# Reshaping an antibody against ribosomal protein L30e

The surface covered by this antibody is a patch of helix and neighbouring loops on archaeal L30e, a protein of the 50S ribosomal subunit. It mixes exposed nonpolar side chains with charged and polar groups.

Target sequence: MVDVGRVLKTTLRDGKVVIGLKKVRNAINEGSAKMVVIARNCPQREKLQKAISDKGVSCYEYPGTGVDLGYICGKPFSISTFAVIDAGGTDILKLAKKKII

Starting antibody Fv: VH: QVQLVQSGAEVKKPGASVKVSCKASGYNLTELQNNWMRQAPGQGLEWMGWIFLEVNMIKYADKFQGRVTFTLDTSISTAYMELSRLRSDDTAVYYCARESPDNYALDYWGQGTLVTVSS VL: DVVMTQSPLSLPVTLGQPASISCRSSQSLLQPDADTLLHWYLQKPGQSPQLLIYKISDRFSGVPDRFSGSGSGTDFTLKISRVEAEDVGVYYCMQLQYLPYTFGQGTKLEIK

Predicted complex (target, then binder):
């Protein structure tokens, strides 16, 4: 079982990410995004999910809000979405197959 | 049909601990933040923190850090809040509430548990 | 911490008349990629709080349409178009936009 909170936090620490809707869309379009994490209340969620799917990028749907995601990622601000450019040796890419039950 | 049912009132002496239970039905307790609040007699609401087992995270409000512990027993769909080293100003009604997956508010609350700390 | 300040703290109202409650945050609750998580609760005498309005203006299931919410940024308002006896209690605004989550002090609505 993947420890979601630990994996998110360590990826922000040890990996390379871009944060925010604009930067995430750019990373998807450029082909640099290995995975996208989307908070439950991310604006334009369905449009972003379609862009991810169209480019074949992996996606993790974070079950909480951007406030919670920002906190878990060790940030003092909300994170509605971020893209993983380099996992930094973490198991974050395994989250793409995690089912929220 | 979402319901949160809390344990009964408790009377404690200063220095003791209290553990309040909150039994959830109608949803999976692990999938949402379970929040705890308290309300001193005649006073307003104060947020104590949440537990979010799905992502293995807990947030305690700074005021309670080091004295409060949140746990879940998923086999009986029950959340617990334990507050240690009680003082008279911990006298309050303690509430659990779930954080809604749809509207992101605390949409369902337990009935409250009065904890009285008296010397 | 975001401080939520309600006004008035005591609100006597004649039955059938409108009521208005103000809630101010110490910093803007606007964020570029997020809804504003500002909610309103009613705590009727002897009861636990119940959700009335979420995300500034959306009515929770079963809440009468005489309740409405508005606002943006730092200033938010709850209105009751015609106060009924069942509306008596303490009204709280709450923000979930920043940790820690914080409530206003409460506004006690009473029938004159």
């Amino acid at each position: 079982m993947v420890d979601v909170g630990r994996v998110l936090k360590t990826t922000l620490r040890d990996g390379k990410v871009v944060i925010g809707l604009k930067k995430v869309r750019n990373a998807i379009n450029e082909g640099s995004a290995k995975m996208v994490v989307i908070a439950r209340n991310c604006p334009q969620r369905e449009k972003l999910q379609k862009a991810i799917s169209d480019k074949g990028v992996s996606c993790y749907e974070y079950p909480g809000t951007g406030v919670d995601l920002g906190y878990i990622c060790g940030k003092p601000f909300s994170i509605s979405t971020f893209a993983v450019i380099d996992a930094g040796g973490t198991d974050i890419l395994k989250l793409a197959k995690k089912k929220i039950i | 049909q979402v319901q949160l049912v809390q344990s009964g009132a408790e009377v404690k002496k200063p220095g003791a601990s209290v553990k309040v239970s909150c039994k959830a039905s109608g949803y999976n307790l692990t999938e949402l933040q379970n929040n705890w609040m308290r309300q001193a007699p005649g006073q307003g609401l104060e947020w104590m923190g949440w537990i979010f087992l799905e992502v293995n995270m807990i947030k305690y409000a700074d005021k309670f850090q080091g004295r409060v512990t949140f746990t879940l027993d998923t086999s009986i769909s029950t959340a617990y809040m334990e507050l240690s080293r009680l003082r008279s100003d911990d006298t309050a009604v303690y509430y659990c509430a779930r954080e809604s997956p749809d509207n992101y508010a605390l949409d369902y609350w337990g009935q409250g548990t009065l904890v009285t700390v008296s010397s | 911490d975001v401080v939520m300040t309600q006004s008035p703290l005591s609100l006597p109202v004649t039955l059938g008349q409108p009521a208005s409650i103000s809630c101010r945050s110490s910093q803007s609750l606007l964020q570029p990629d997020a809804d504003t998580l500002l909610h309103w609760y009613l705590q009727k005498p002897g009861q636990s709080p119940q959700l009335l309005i979420y995300k500034i203006s959306d009515r929770f299931s079963g809440v009468p349409d005489r309740f409405s919410g508005s606002g943006s940024g730092t200033d938010f308002t709850l209105k009751i178009s015609r106060v009924e006896a069942e509306d008596v209690g303490v009204y709280y605004c709450m923000q979930l936009q920043y940790l820690p989550y914080t409530f206003g002090q409460g506004t006690k609505l009473e029938i004159k």

Numbering runs sequentially along each chain, and antibody residues are always marked heavy or light. On the target, a helix presents V67, Y71 and I72 around the acidic D68. The loops contribute R40, N41 and P43, the stretch from Y62 to T65, and S78 and S80.

Every structure and binding outcome here is computed rather than measured. Each mutant is compared with the parent sequence, meaning the best design so far, and its changes are kept only if it does better.

## 1. Heavy E99R and heavy Y104P

Heavy E99 sits near the like-charged D68, while heavy Y104 lies against R40, N41 and T65 and hydrogen bonds to the R40 backbone. The mutant is predicted to bind far worse.

It cannot be placed reliably on the target. Proline removes the aromatic ring and constrains the loop, which may outweigh any charge benefit from arginine.

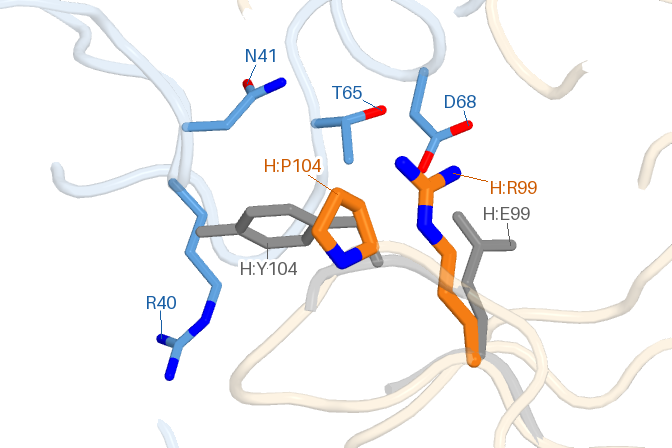
Heavy Y104P and E99R overlaid on the parent's pose near R40, N41, T65 and D68, with old side chains gray, new ones orange and target residues blue. Here and below, any dashes link polar atoms that lie close in one sampled model; a bond that most other predictions lack is treated as absent in the text.

## 2. Heavy N28T, heavy V55L and heavy A105G

Heavy V55 nestles against V4, Y62, P63 and I72, whereas heavy N28 and A105 make no consistent contact. Predicted affinity decreases.

The binding geometry becomes uncertain. Leucine might crowd the valine's niche, or glycine might loosen CDR-H3.

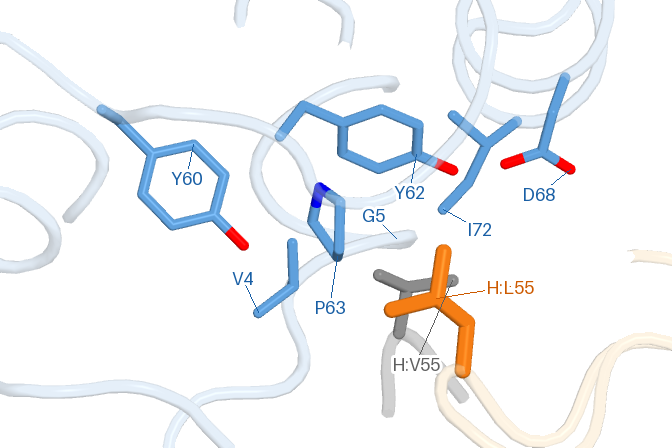
Heavy V55L beside target residues including V4, Y62, P63 and I72.

## 3. Heavy F52R, heavy E54K and heavy Y104F

Heavy F52 rests on P63 and G64, heavy E54 touches P63, and heavy Y104 hydrogen bonds to the R40 backbone. This combination badly underperforms in silico.

No dependable pose emerges. Placing positive charges against an uncharged loop is one plausible cost, and losing the tyrosine hydroxyl is another.

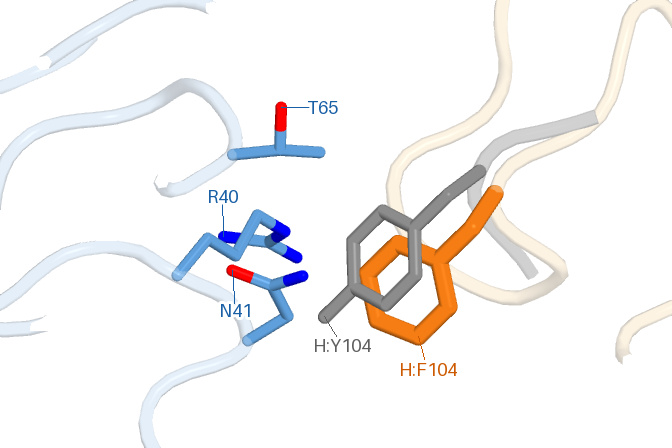
Heavy Y104F overlaid on the parent's pose, with R40, N41 and T65.

## 4. Heavy M57S

Heavy M57, in CDR-H2, lies across G5, Y71 and I72. With serine there, the modelled interface improves greatly, and the mutant becomes the parent sequence.

Heavy S57 hydrogen bonds to D68, heavy W50 now touches D68, and the heavy I58 backbone bonds to Y71. D68 loses its bond to light Y101 but also its unfavourable proximity to heavy E99. A small hydrogen bond donor probably lets the loop settle more comfortably against the helix.

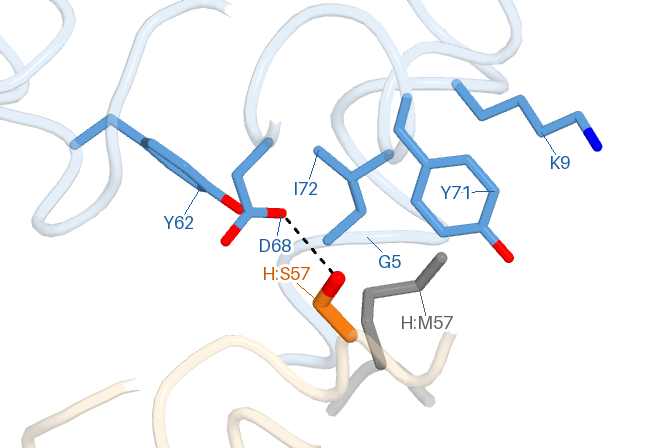
Heavy M57S with target residues including G5, D68, Y71 and I72.

## 5. Heavy N56L, heavy S57I and light L99M

Heavy N56 hydrogen bonds to D3 and heavy S57 to D68, while light L99 leans on V67 and Y71. Together the changes are predicted to be strongly deleterious.

The complex is too uncertain to interpret, but neither leucine nor isoleucine can supply those side-chain hydrogen bonds, which likely contributes.

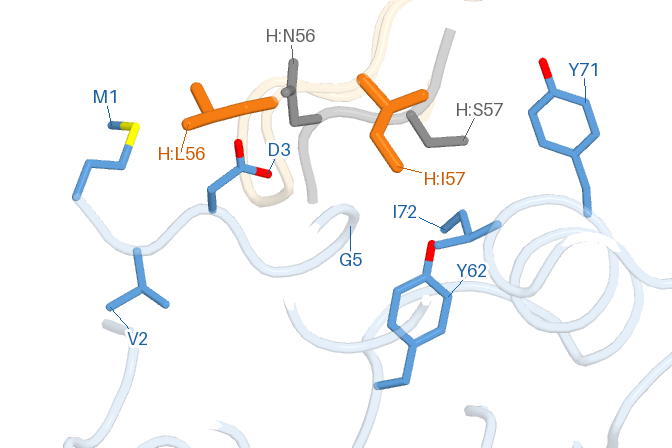
Heavy S57I and N56L near target residues including D3, Y71 and I72.

## 6. Light L99D

Light L99, in CDR-L3, covers the nonpolar surface of V67 and Y71. Predicted affinity decreases sharply with aspartate.

The new side chain only grazes those residues. This patch appears to need hydrophobic cover, which a short, strongly hydrated carboxylate cannot give.

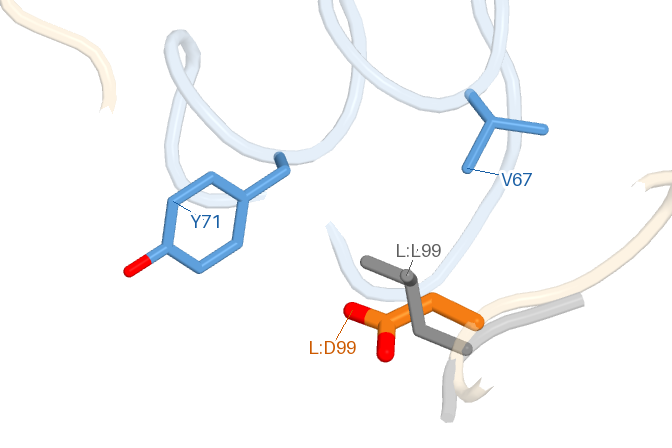
Light L99D facing V67 and Y71.

## 7. Heavy F52H and light Y101V

Heavy F52 contacts P63 and G64, and light Y101 just brushes V67. The mutant is predicted to bind worse.

Histidine trades the loop contacts for a hydrogen bond to D68, valine makes no lasting contact, and the heavy P101 backbone loses its bond to R40. The new bond apparently fails to repay these losses.

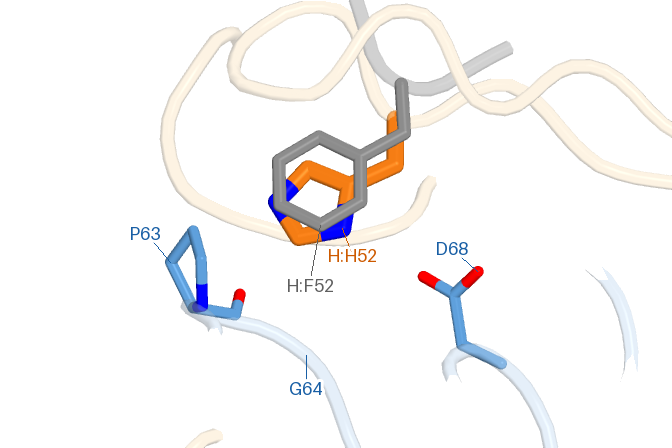
Heavy F52H with P63, G64 and D68.

## 8. Heavy S57D

Heavy S57 hydrogen bonds to D68. On changing it to aspartate, the modelled interface deteriorates.

Heavy D57 touches I72 but puts negative charge beside D68. Heavy W50 and I58 lose their hold on Y71, and heavy P101 its bond to R40, suggesting that repulsion unsettles the wider fit.

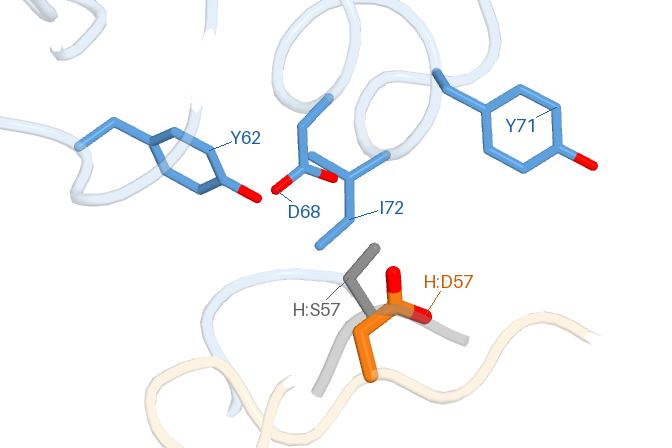
Heavy S57D among Y62, D68, Y71 and I72.

## 9. Heavy P101W and heavy Y104V

In CDR-H3, the heavy P101 backbone bonds to R40, and heavy Y104 covers R40, N41 and T65. The pair is predicted to be highly deleterious.

With no trustworthy pose, the cause is unclear. Replacing proline may reshape the loop, and valine probably cannot span the surface that a ring does.

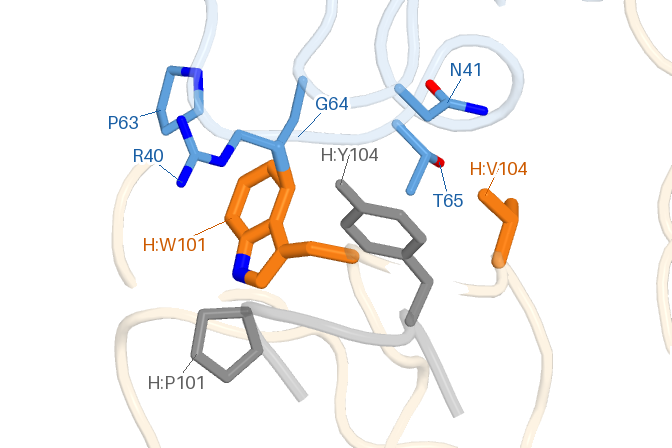
Heavy Y104V and P101W near target residues including R40, N41 and T65.

## 10. Heavy Q33E and heavy F52L

Heavy Q33 hydrogen bonds to D68, and heavy F52 sits on P63 and G64. The mutant outperforms the parent sequence in silico, so both changes carry forward.

Heavy E33 forms a salt bridge with R40 and bonds to the T65 backbone, though it presses against the like-charged D68. Heavy L52 keeps the P63 contact. Elsewhere, heavy L32 reaches R40 and heavy W50 reaches V67, while heavy P101 loses its R40 bond and heavy Y104 leaves T65. Either change could account for the gain.

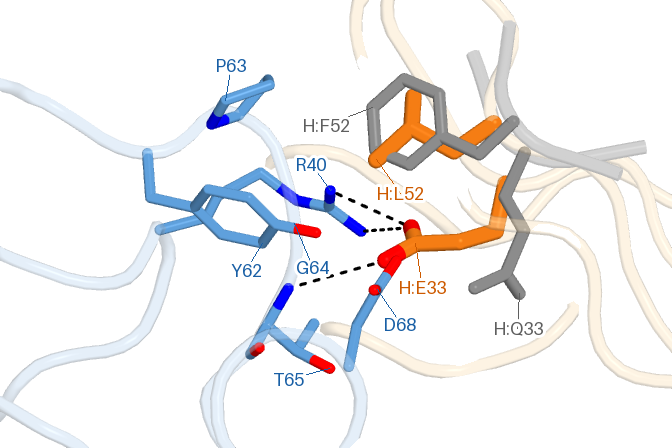
Heavy F52L and Q33E with target residues including R40, P63, T65 and D68.

## 11. Heavy L52F

Heavy L52 touches P63, and this change restores phenylalanine while keeping heavy E33. The result is predicted to bind much worse.

The ring regains G64, but heavy E33 loses its T65 bond and its packing against D68, and heavy L32 leaves R40. Leucine clearly matters in this background, perhaps because a ring keeps its neighbours from seating.

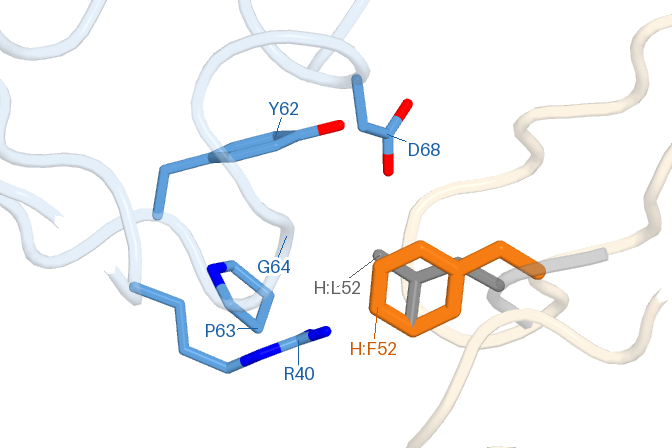
Heavy L52F with R40, Y62, P63, G64 and D68.

## 12. Heavy E33Q, light Q31H and light A34L

Heavy E33 engages R40 and T65 while lying close to D68. In CDR-L1, light Q31 skims S78, and light A34 scarcely reaches P43 and S80. Predicted affinity increases, making this the parent sequence.

Heavy Q33 gives up the salt bridge and again bonds to D68, and heavy Y104 regains T65. Light H31 bonds to the S78 backbone, light L34 fits against N41 and S80, and light D33 gains a hydrogen bond and packing with S80. A firmer light-chain grip is a plausible explanation, although no change is tested alone.

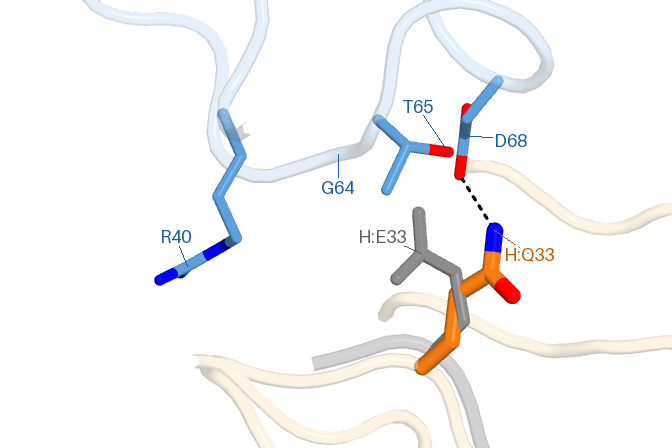
Heavy E33Q with R40, G64, T65 and D68.

## 13. Heavy L52Y, heavy I58L and light L99F

Heavy L52 meets P63, the heavy I58 backbone bonds to Y71, and light L99 covers V67 and Y71. The mutant underperforms in silico by a wide margin.

All these contacts survive and others appear, so the contacts do not explain the result. A ring at heavy 52 is a suspect, given mutant 11.

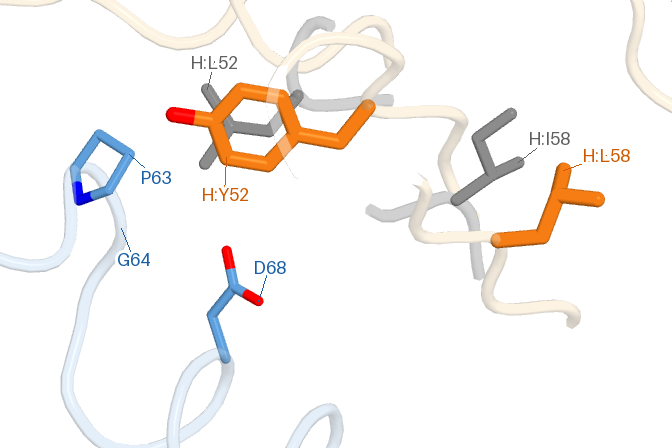
Heavy L52Y and I58L with P63, G64 and D68.

## 14. Heavy E31W and light L34Y

Heavy E31 makes only glancing contact with R40 and P63, while light L34 rests against N41 and S80. Predicted affinity decreases steeply.

The heavy W31 backbone bonds to R40, and light Y34 leaves N41 to lie on P43, S78 and S80. Nothing here obviously accounts for the drop, though the bulky rings may be hard to accommodate.

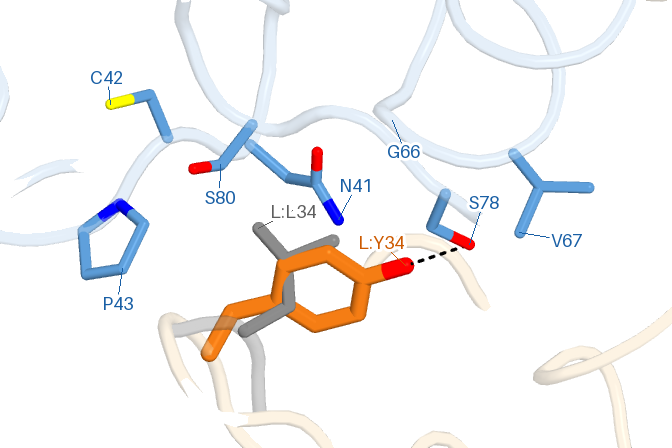
Light L34Y near target residues including N41, P43, S78 and S80.

## 15. Heavy Q33E and light L34E

Heavy Q33 bonds to D68, and light L34 touches N41 and S80. The pair is predicted to be neutral, and the parent sequence stays.

Heavy E33 recovers its R40 salt bridge and T65 bond, along with the like charge beside D68. Light E34 keeps S80 and exchanges N41 for a hydrogen bond to S78. Gains and losses may simply cancel.

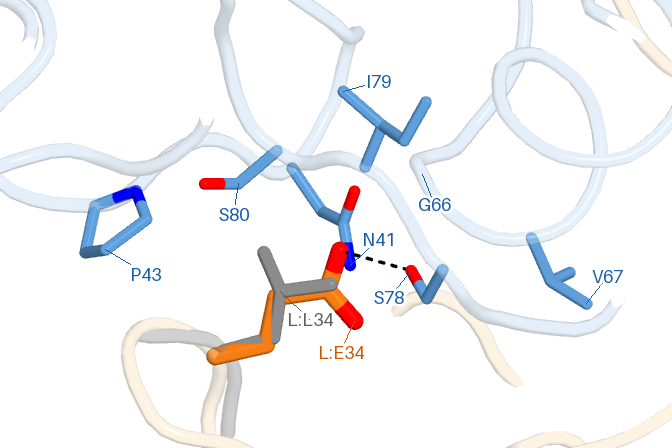
Light L34E beside target residues including N41, S78 and S80.

## 16. Heavy Y104H

Heavy Y104 lies over R40, N41 and T65. The mutant is predicted to bind about as well as the parent sequence, so tyrosine is retained.

Histidine covers the same residues, suggesting that a smaller flat ring can serve in this background.

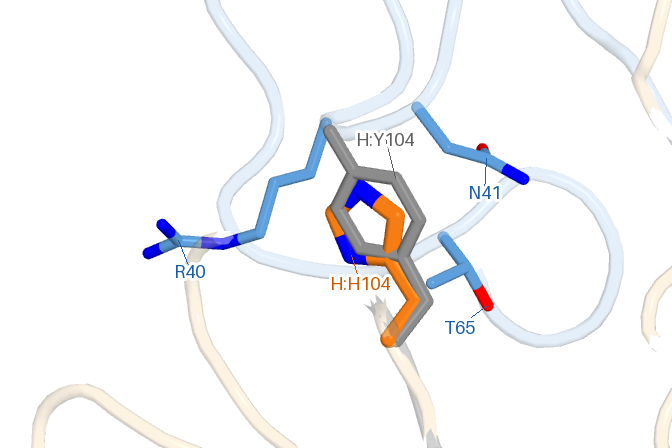
Heavy Y104H against R40, N41 and T65.

## What L30e wants from a binder

The best design is mutant 12, which carries heavy F52L, heavy M57S, light Q31H and light A34L relative to the start. It is predicted to bind far better than the starting antibody, and its interface is modelled with confidence.

Its sequence: VH: QVQLVQSGAEVKKPGASVKVSCKASGYNLTELQNNWMRQAPGQGLEWMGWILLEVNSIKYADKFQGRVTFTLDTSISTAYMELSRLRSDDTAVYYCARESPDNYALDYWGQGTLVTVSS VL: DVVMTQSPLSLPVTLGQPASISCRSSQSLLHPDLDTLLHWYLQKPGQSPQLLIYKISDRFSGVPDRFSGSGSGTDFTLKISRVEAEDVGVYYCMQLQYLPYTFGQGTKLEIK

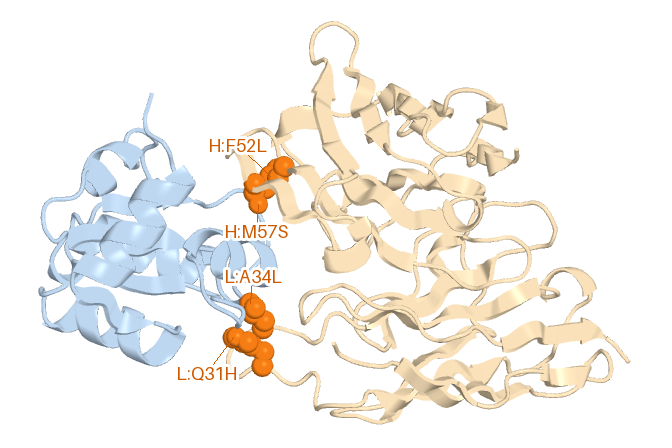
The whole final complex, with the target pale blue, the antibody pale orange and side chains that differ from the start as orange spheres.

At the target helix, the predictions favor uncharged hydrogen bond donors for D68, namely heavy S57 and Q33, alongside nonpolar cover from light L99 on V67 and Y71 and heavy W50 on Y71. Glutamate also seems tolerable at heavy 33, where it can reach R40.

At the target loops, they favor leucine at heavy 52 against P63, with heavy V55 retained nearby, and tyrosine or histidine at heavy 104 over R40, N41 and T65. Light H31 and L34 appear to suit the edge around S78 and S80, though that evidence comes from combined changes.

The predictions argue against methionine or aspartate at heavy 57, aspartate at light 99 and phenylalanine at heavy 52. More tentatively, they discourage removing the aromatic ring at heavy 104 or adding bulky rings at heavy 31 and light 34 together.